The target is cytidine diphosphoramidate kinase from Bacillota.

Target sequence: MKKGTVYFFTGLSGAGKTTIGGELYRRMKSRRNDVVLLDGDQLRRLSFHKKSGYTTEERRRGAYYNFEMCKMLADQGIDVVLCSISMYNDCRAWAREHIEDYREIYVKASRETLYRRDQKGLYTSGTKNVVGVDILCEEPEHPDVVIENDGQEPPEKIVDRLEEIFGLCGGGTA

Starting minibinder sequence: SEEQLERNKAGLEEIIRHIQYALENAPVPKAAAKRLKKLLKKYRKALKKNFVDERLMERAVNAEQQASQYIIDANQ

This is the structural model for those sequences.
């Protein structure tokens, strides 16, 4: 049996990862039933995650759990779309090593989009070169795909490109 | 439950520290800084009153992510 593919959509809040990942899922689901969507907010409601807290270490353990679940499903031939902010370098390294077919999609909001509403204000006096703490969403160093989402391009067009990149159907199924 | 409340409080204390760190160490647009400072006051008050439910925690994680973006941007 061919193992499933894990499509991991990551990015910070507001970047559009859930919208884009959800559209890919809907297209895949329209063609076959062996596809699941795992959303980080919904996963937080599961019994394991309800017993976990919100400290960095607890959230890191939750991220490992989510990737282990992806592996369990993919090993049974199920494709998985995972939408999560779980931007920890060690968790992604584990997923890439242990999940046979792992596709990492980093969705970035453009800087102009993130700051557009604040264009009249001056920035605070913070430094230009800041060393973050370990829980700073460690930006993916080697994503398989980077999407710069400026809000101008409709999600459907973005997903058209993703399907082409991943060799998925170019449309045309009922 | 009392156990879930204590876990949420521990997480919220950490989130507060991370947001405060970003405000002190990264250039943050003034409007965003004002919003984050108001949220910090709200979160500190929630800690004192033990009103730390899951909905507040979900919003606090989102605020932390927004604050983290300014640190990421500063390091580019």
């Amino acid at each position: 049996m061919k193992k499933g593919t894990v499509y991991f959509f990551t990015g910070l809040s507001g970047a559009g990862k859930t919208t884009i990942g959800g559209e890919l899922y809907r297209r895949m689901k329209s063609r076959r039933n062996d596809v699941v969507l795992l959303d980080g907010d919904q996963l937080r409601r599961l019994s394991f995650h309800k017993k976990s807290g919100y400290t960095t270490e607890e959230r890191r353990r939750g991220a490992y759990y989510n990737f282990e679940m992806c592996k369990m499903l993919a090993d049974q031939g199920i494709d998985v779309v995972l939408c999560s902010i779980s931007m920890y370098n060690d968790c992604r390294a584990w997923a890439r090593e242990h999940i046979e077919d792992y596709r990492e999609i980093y969705v970035k909001a453009s800087r102009e989009t993130l700051y557009r509403r604040d264009q009249k204000g001056l920035y605070t006096s913070g430094t230009k070169n800041v060393v973050g703490v370990d829980i700073l969403c460690e930006e993916p160093e080697h994503p398989d795909v980077v999407i710069e989402n400026d809000g101008q391009e409709p999600p459907e067009k973005i997903v058209d490109r993703l399907e082409e990149i991943f060799g998925l159907c170019g449309g045309g199924t009922a | 439950s009392e156990e879930q409340l204590e876990r949420n409080k521990a997480g919220l204390e950490e989130i507060i520290r991370h947001i405060q760190y970003a405000l002190e160490n990264a250039p943050v647009p003034k409007a965003a800084a004002k919003r984050l400072k108001k949220l910090l006051k709200k979160y500190r008050k929630a800690l004192k009153k033990n009103f730390v439910d899951e909905r507040l925690m979900e919003r606090a994680v989102n605020a932390e992510q927004q604050a983290s973006q300014y640190i990421i941007d500063a390091n580019q």

Every structure and binding outcome here is a computed prediction, and none has been checked by experiment.

What happens when the binder takes N25D/E58N, adding a negative charge to helix 1 and removing one from helix 3?

Result: The pair is predicted to impair binding, so the starting sequence remains the working design. Binder Asn25 hydrogen-bonds through its backbone to target Thr127 and rests against target Val130, while binder Glu58 forms a salt bridge with target Arg45. The mutant cannot be placed reliably on the target. Losing the charge pair may matter, but neither swap can be blamed alone.

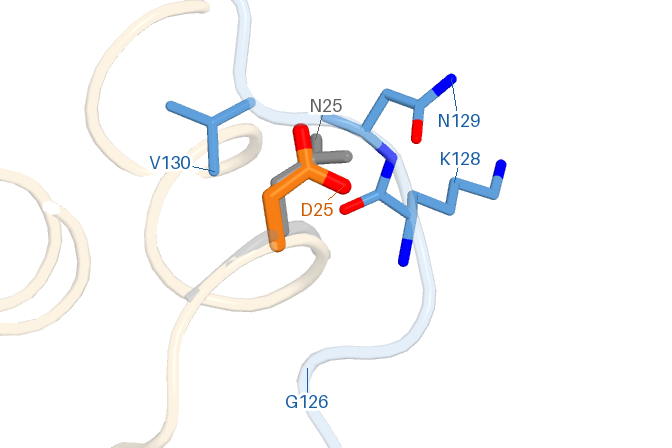
N25D, with the old side chain in gray, the new one in orange, and target Gly126, Lys128, Asn129 and Val130 in blue. Dashes in these pictures mark polar contacts in a single prediction; only those that persist from model to model count as bonds in the text.

How does the binder respond to Q4E/E14R, both in helix 1?

Result: These swaps are predicted to impair binding and are dropped. Binder Gln4 only grazes target Lys50 and Ser52, whereas binder Glu14 lies against target Thr55 and hydrogen-bonds to the backbone and side chain of target Thr56. Arginine cannot accept hydrogen bonds as glutamate does, which makes E14R a suspect, though the swaps come together and yield no dependable model of the complex.

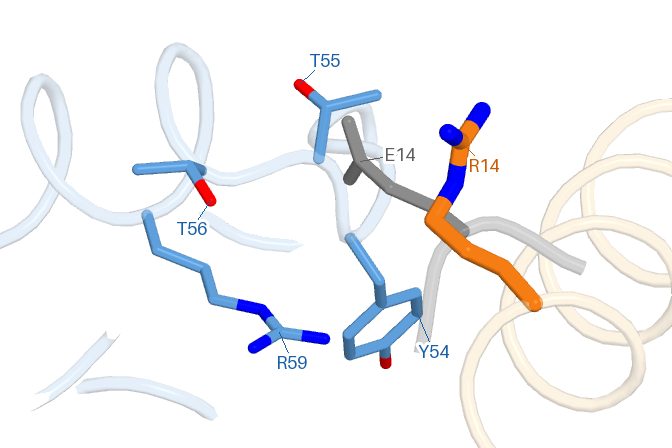
E14R beside target Tyr54, Thr55, Thr56 and Arg59.

What does Q66E do, turning an amide on helix 3 into an acid?

Result: Predicted binding is impaired, and the binder keeps Gln66. That residue has no lasting contact with the target, and the mutant's placement is uncertain, so the contacts do not explain the loss.

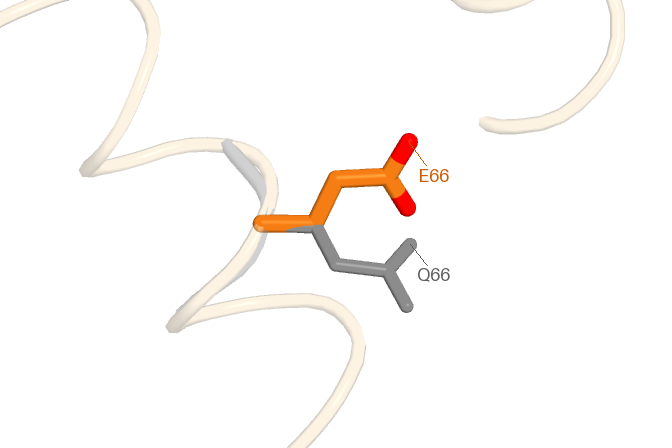
Q66E laid onto the earlier design's pose, with no target residue near enough to draw.

And next door, what comes of Q65H?

Result: This swap is predicted to improve binding and enters the working design. Binder His65 sits against target Ile85 as the glutamine did, and binder Glu64 gains a contact with target Leu136. A flat, less flexible ring may fit the nonpolar isoleucine better while still offering polar atoms to its surroundings.

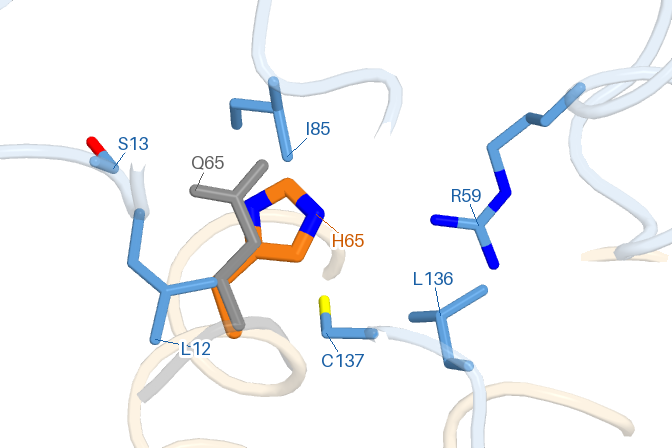
Q65H among target Leu12, Ser13, Arg59, Ile85, Leu136 and Cys137.

What if N25L puts a hydrophobic side chain at the end of helix 1?

Result: The mutant is predicted to impair binding, so binder Asn25 stays. Its backbone hydrogen bond with target Thr127 disappears, and the leucine only brushes target Val130. In the following binder loop, Pro27 loses target Gly126 and Val28 loses its hydrogen bonds to target Thr124. Asparagine may support a local shape that presents this backbone to the target.

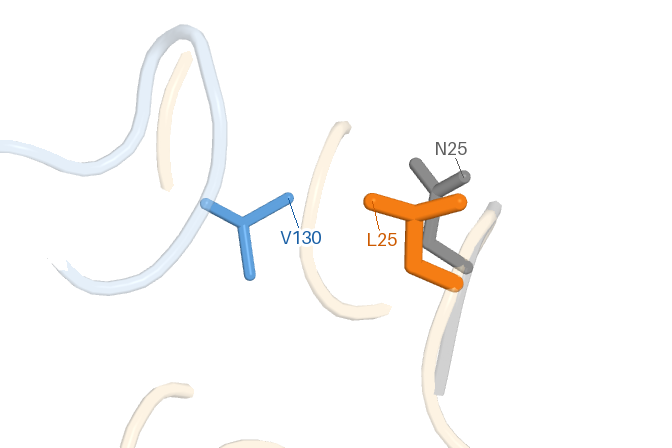
N25L near target Val130, with the old binder laid onto the new pose.

How does P29A play out in the loop before helix 2?

Result: Binding is predicted to improve, and the swap is carried forward. Binder Pro29 touches target Asp118 and Tyr123, while alanine keeps only the tyrosine. Farther away, binder Ala74 now meets target Lys128, and binder Asn75 forms a backbone hydrogen bond with that lysine. Removing proline's constraint may let the binder settle differently against the target's loop.

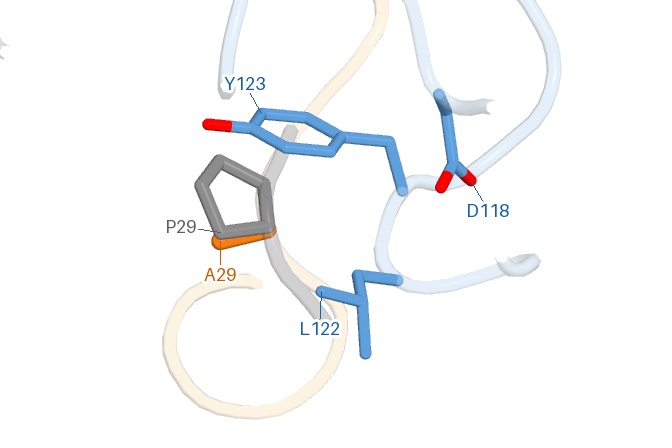
P29A with target Asp118, Leu122 and Tyr123.

What follows from Q76W, a large aromatic at the binder's C-terminus?

Result: It is predicted to impair binding severely and is discarded. Binder Gln76 hydrogen-bonds to target Arg111 and Glu139 in the starting model, but has no steady partner in the working design. With tryptophan, no convincing complex emerges. A bulky ring may suit this charged neighborhood poorly, although the contacts do not account for so large a drop.

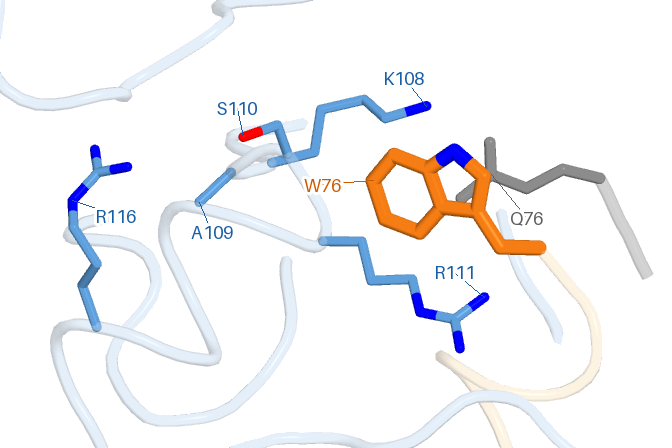
Q76W near target Lys108, Ala109, Ser110, Arg111 and Arg116.

Where does N8L/S68Q lead, with a swap in helix 1 and another in helix 3?

Result: Together they are predicted to improve binding, and both join the working design. Binder Leu8 keeps the contact with target Tyr54, and binder Gln68 keeps the one with target Cys137. Binder Gln69 and Tyr70 now reach target Leu114, and the latter also meets target Tyr115, while binder Arg7, Pro27 and Val28 give up some contacts. Leucine may offer the tyrosine ring a better nonpolar partner, and glutamine has more reach than serine, but the credit cannot be divided.

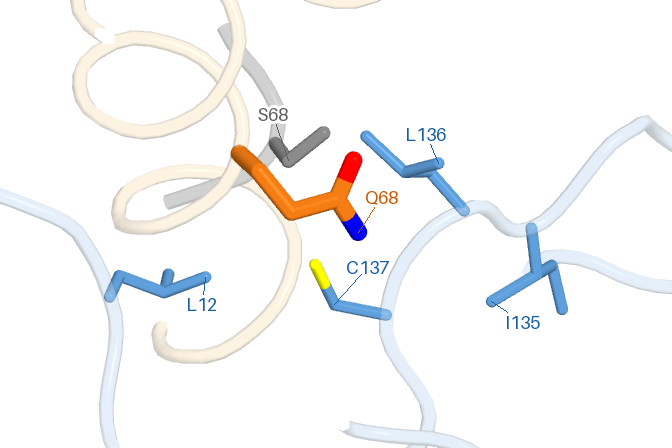
S68Q beside target Leu12, Ile135, Leu136 and Cys137.

What is the effect of Q69M, trading an amide for a thioether on helix 3?

Result: The trade is predicted to impair binding and is not kept. Binder Gln69 spans target Leu12 and Leu114, but methionine holds only Leu12. Binder Tyr70 also loses target Leu114, binder Gln68 loses target Cys137, and the salt bridge from binder Glu58 to target Arg45 breaks. Despite the nonpolar neighbors, the greasier side chain seems to unsettle the helix's seating.

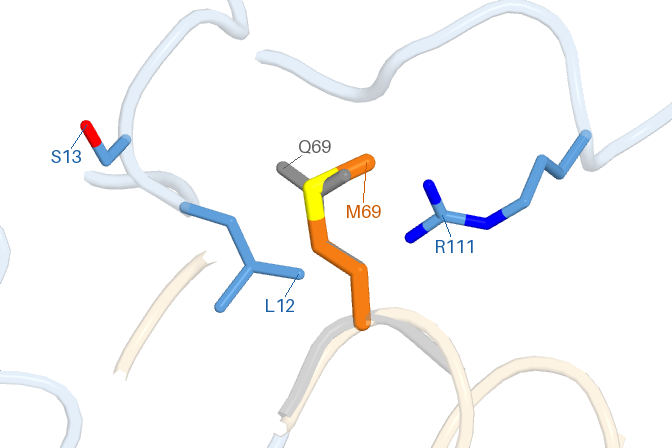
Q69M near target Leu12, Ser13 and Arg111, with the old binder laid onto the new pose.

One turn along helix 3, what does D73V bring?

Result: Predicted binding improves, and the working design takes the valine. Binder Asp73 lies against target Arg111, Leu114 and Tyr115, with a salt bridge to the arginine and a hydrogen bond to the tyrosine. Valine surrenders those polar bonds but still touches target Arg111 and Leu114. Meanwhile, binder Gln68 gains a hydrogen bond to the backbone of target Asp134, and binder Arg7 and Lys30 pick up target Gly53 and Tyr123, respectively. Nonpolar packing may be worth more here than a charge that must shed water to bind.

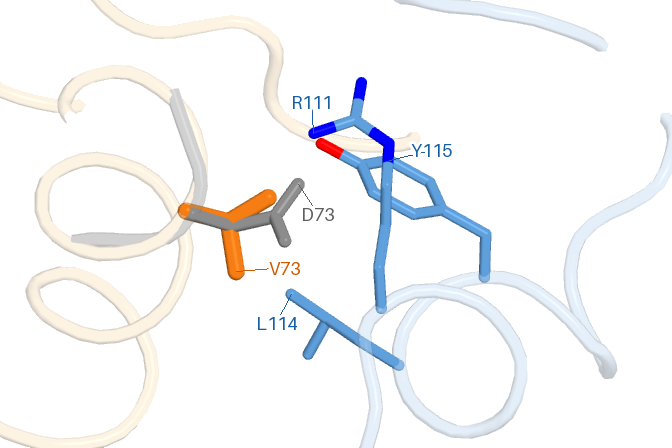
D73V with target Arg111, Leu114 and Tyr115.

Back on helix 1, how does L8F fare?

Result: Phenylalanine is predicted to impair binding, so the binder retains Leu8. The leucine rests on target Tyr54, which the new ring hardly reaches. Binder Glu54 and Val61 also lose their packing against that tyrosine, and binder Asn62 loses its hydrogen bond to target Ser13. The larger, stiffer side chain may disturb the cluster around the target's ring.

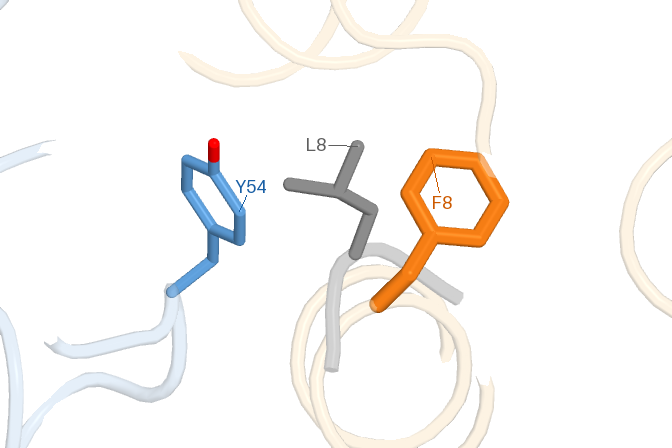
L8F beside target Tyr54.

What happens when L23K places a positive charge late in helix 1?

Result: This mutant is predicted to impair binding greatly and is set aside. Binder Leu23 nestles against target Tyr123, and its backbone hydrogen-bonds to target Thr124. The lysine version has no trustworthy bound arrangement to inspect. A plausible reading is that a charged tip is costly where leucine supplies a compact nonpolar surface.

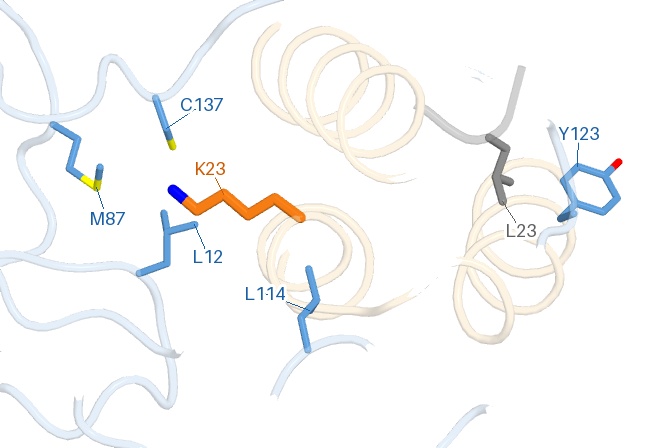
L23K laid onto the earlier design's pose, with target Leu12, Met87, Leu114, Tyr123 and Cys137.

What about A74T, near the end of helix 3?

Result: Binding is predicted to be sharply impaired, and the alanine stays. Binder Ala74 only skims target Lys128 and Val130, and threonine makes similarly faint contact with target Thr127. The clearer losses are remote: binder Lys30 no longer lies against target Leu122 and Tyr123, and binder Arg7 leaves target Gly53. Threonine is branched and less comfortable in a helix, so it may shift the binder's overall fit.

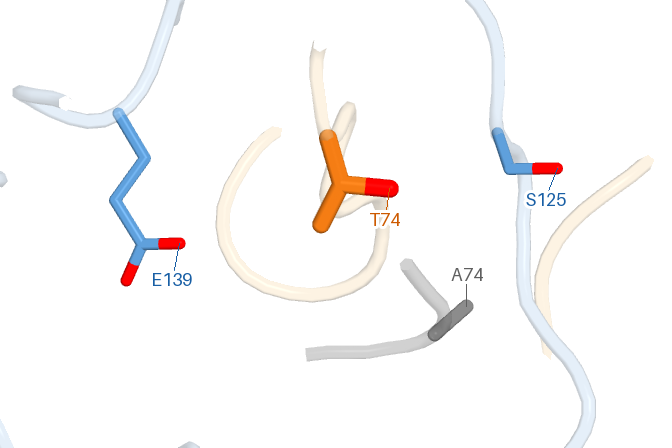
A74T with target Ser125 and Glu139, the old binder laid onto the new pose.

What does V61A do by trimming a side chain on helix 3?

Result: Predicted binding is essentially unchanged, and the working design keeps Val61. Alanine still touches target Tyr54, as valine does. Binder Gln68 gains target Ile135 while binder Arg7 loses target Gly53. The valine's extra bulk therefore appears dispensable.

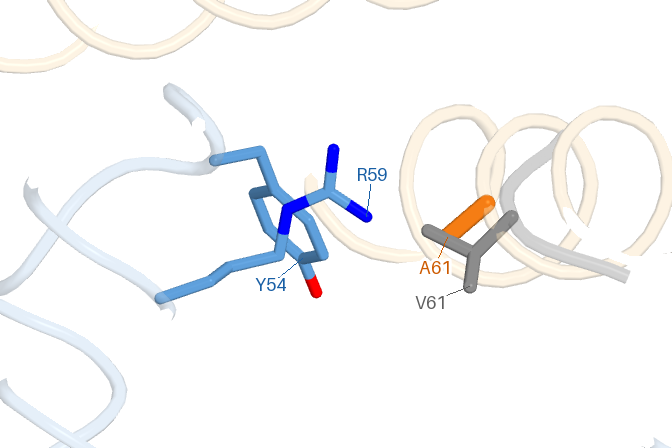
V61A beside target Tyr54 and Arg59.

How does I71T turn out, bringing a hydroxyl group to the same helix?

Result: The swap is predicted to impair binding and is left behind. Binder Ile71 bridges target Val130 and Ile135, whereas threonine reaches only Val130. Binder Gln68 also loses its hydrogen bonds to the backbone of target Asp134 and Leu136, and binder Ala29 parts from target Tyr115. This hydrophobic patch probably calls for the longer, fully nonpolar side chain.

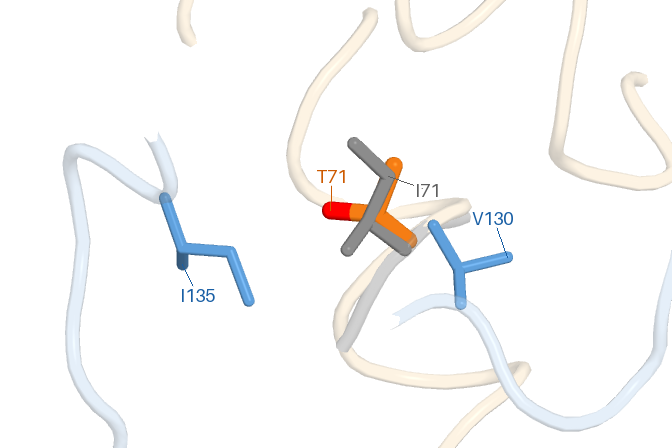
I71T with target Val130 and Ile135.

What comes of L23Y, an aromatic ring in helix 1?

Result: Tyrosine is predicted to impair binding, so binder Leu23 remains. The leucine's contacts with target Tyr123 and Thr124 vanish, and the ring finds no regular partner. Binder Ala32 and Val73 gain target Leu122 and Tyr123, respectively, but binder Tyr21 loses target Asp134, and binder Pro27 and Ala29 lose target Tyr115. Taken with the lysine mutant, this suggests a site suited to a medium-sized aliphatic residue.

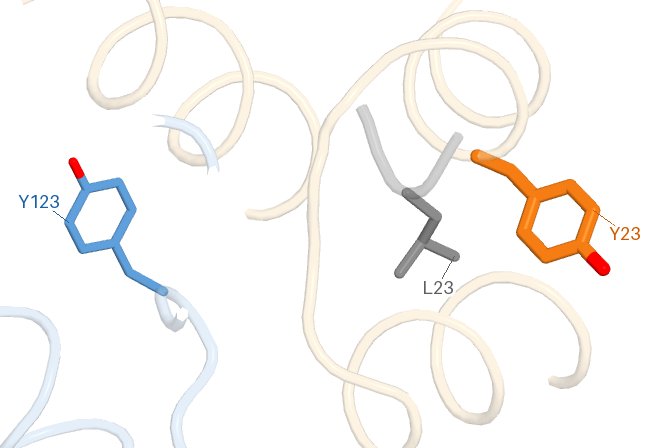
L23Y beside target Tyr123.

What does K30R change, exchanging one basic residue for another at the start of helix 2?

Result: Binding is predicted to stay about level, and the swap is not adopted. Binder Lys30 lies along target Lys120, Gly121, Leu122 and Tyr123, with a backbone hydrogen bond to the glycine. Arginine preserves that bond and the leucine contact, and trades the remaining packing for a hydrogen bond to the backbone of target Leu122. The gain and losses seem to offset each other.

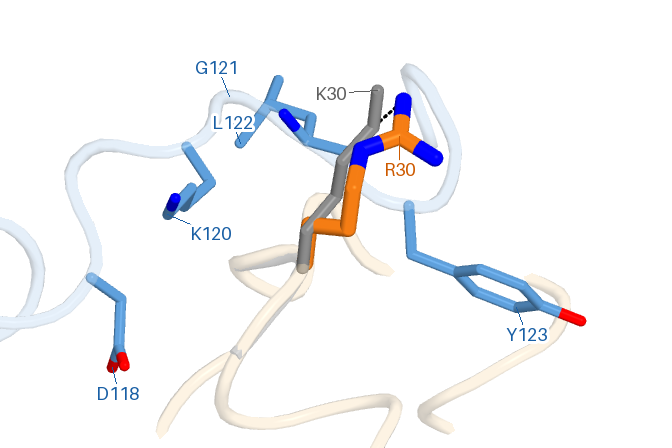
K30R among target Asp118, Lys120, Gly121, Leu122 and Tyr123.

The best design overall carries N8L/P29A/Q65H/S68Q/D73V. It is predicted to bind far better than the start, with a confidently modelled interface.

Final sequence: SEEQLERLKAGLEEIIRHIQYALENAPVAKAAAKRLKKLLKKYRKALKKNFVDERLMERAVNAEHQAQQYIIVANQ

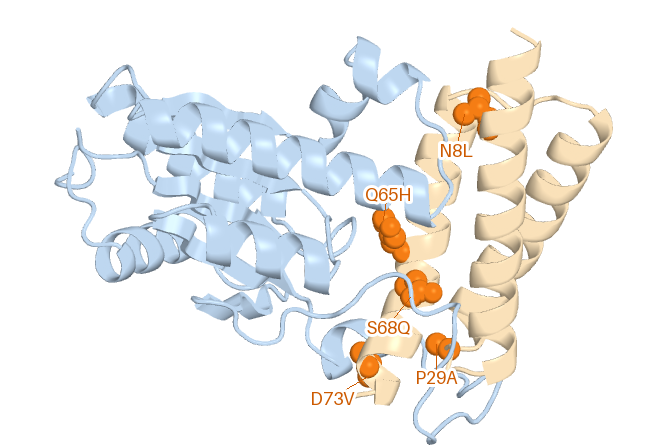
The whole final complex, with the target in pale blue, the binder in pale orange and the side chains that differ from the start as orange spheres.

So what does this target want from a binder? Around target Tyr54, the predictions favor modest nonpolar side chains: binder Leu8, adopted together with Gln68, and valine or alanine at binder position 61. Near target Tyr123, they favor binder Leu23, Asn25 and Ala29, with lysine or arginine at position 30, in a stretch that relies heavily on backbone hydrogen bonds.

Along binder helix 3, they favor His65 against target Ile85, Gln69 across target Leu12 and Leu114, Ile71 on target Val130 and Ile135, and Val73 beside target Leu114. Polar anchors complete the modelled interface: binder Gln68 bonds to the backbone of target Asp134 and Leu136, binder Glu14 to target Thr56, and binder Glu64 to target Arg59.

The predictions weigh most heavily against lysine at binder position 23, threonine at 74 and tryptophan at 76. They also discourage phenylalanine at 8, tyrosine at 23, leucine at 25, glutamate at 66, methionine at 69 and threonine at 71. Added bulk or hydrophobicity alone is no guide, since the favored side chains appear to be those that fit their own site while leaving the rest of the binder well seated.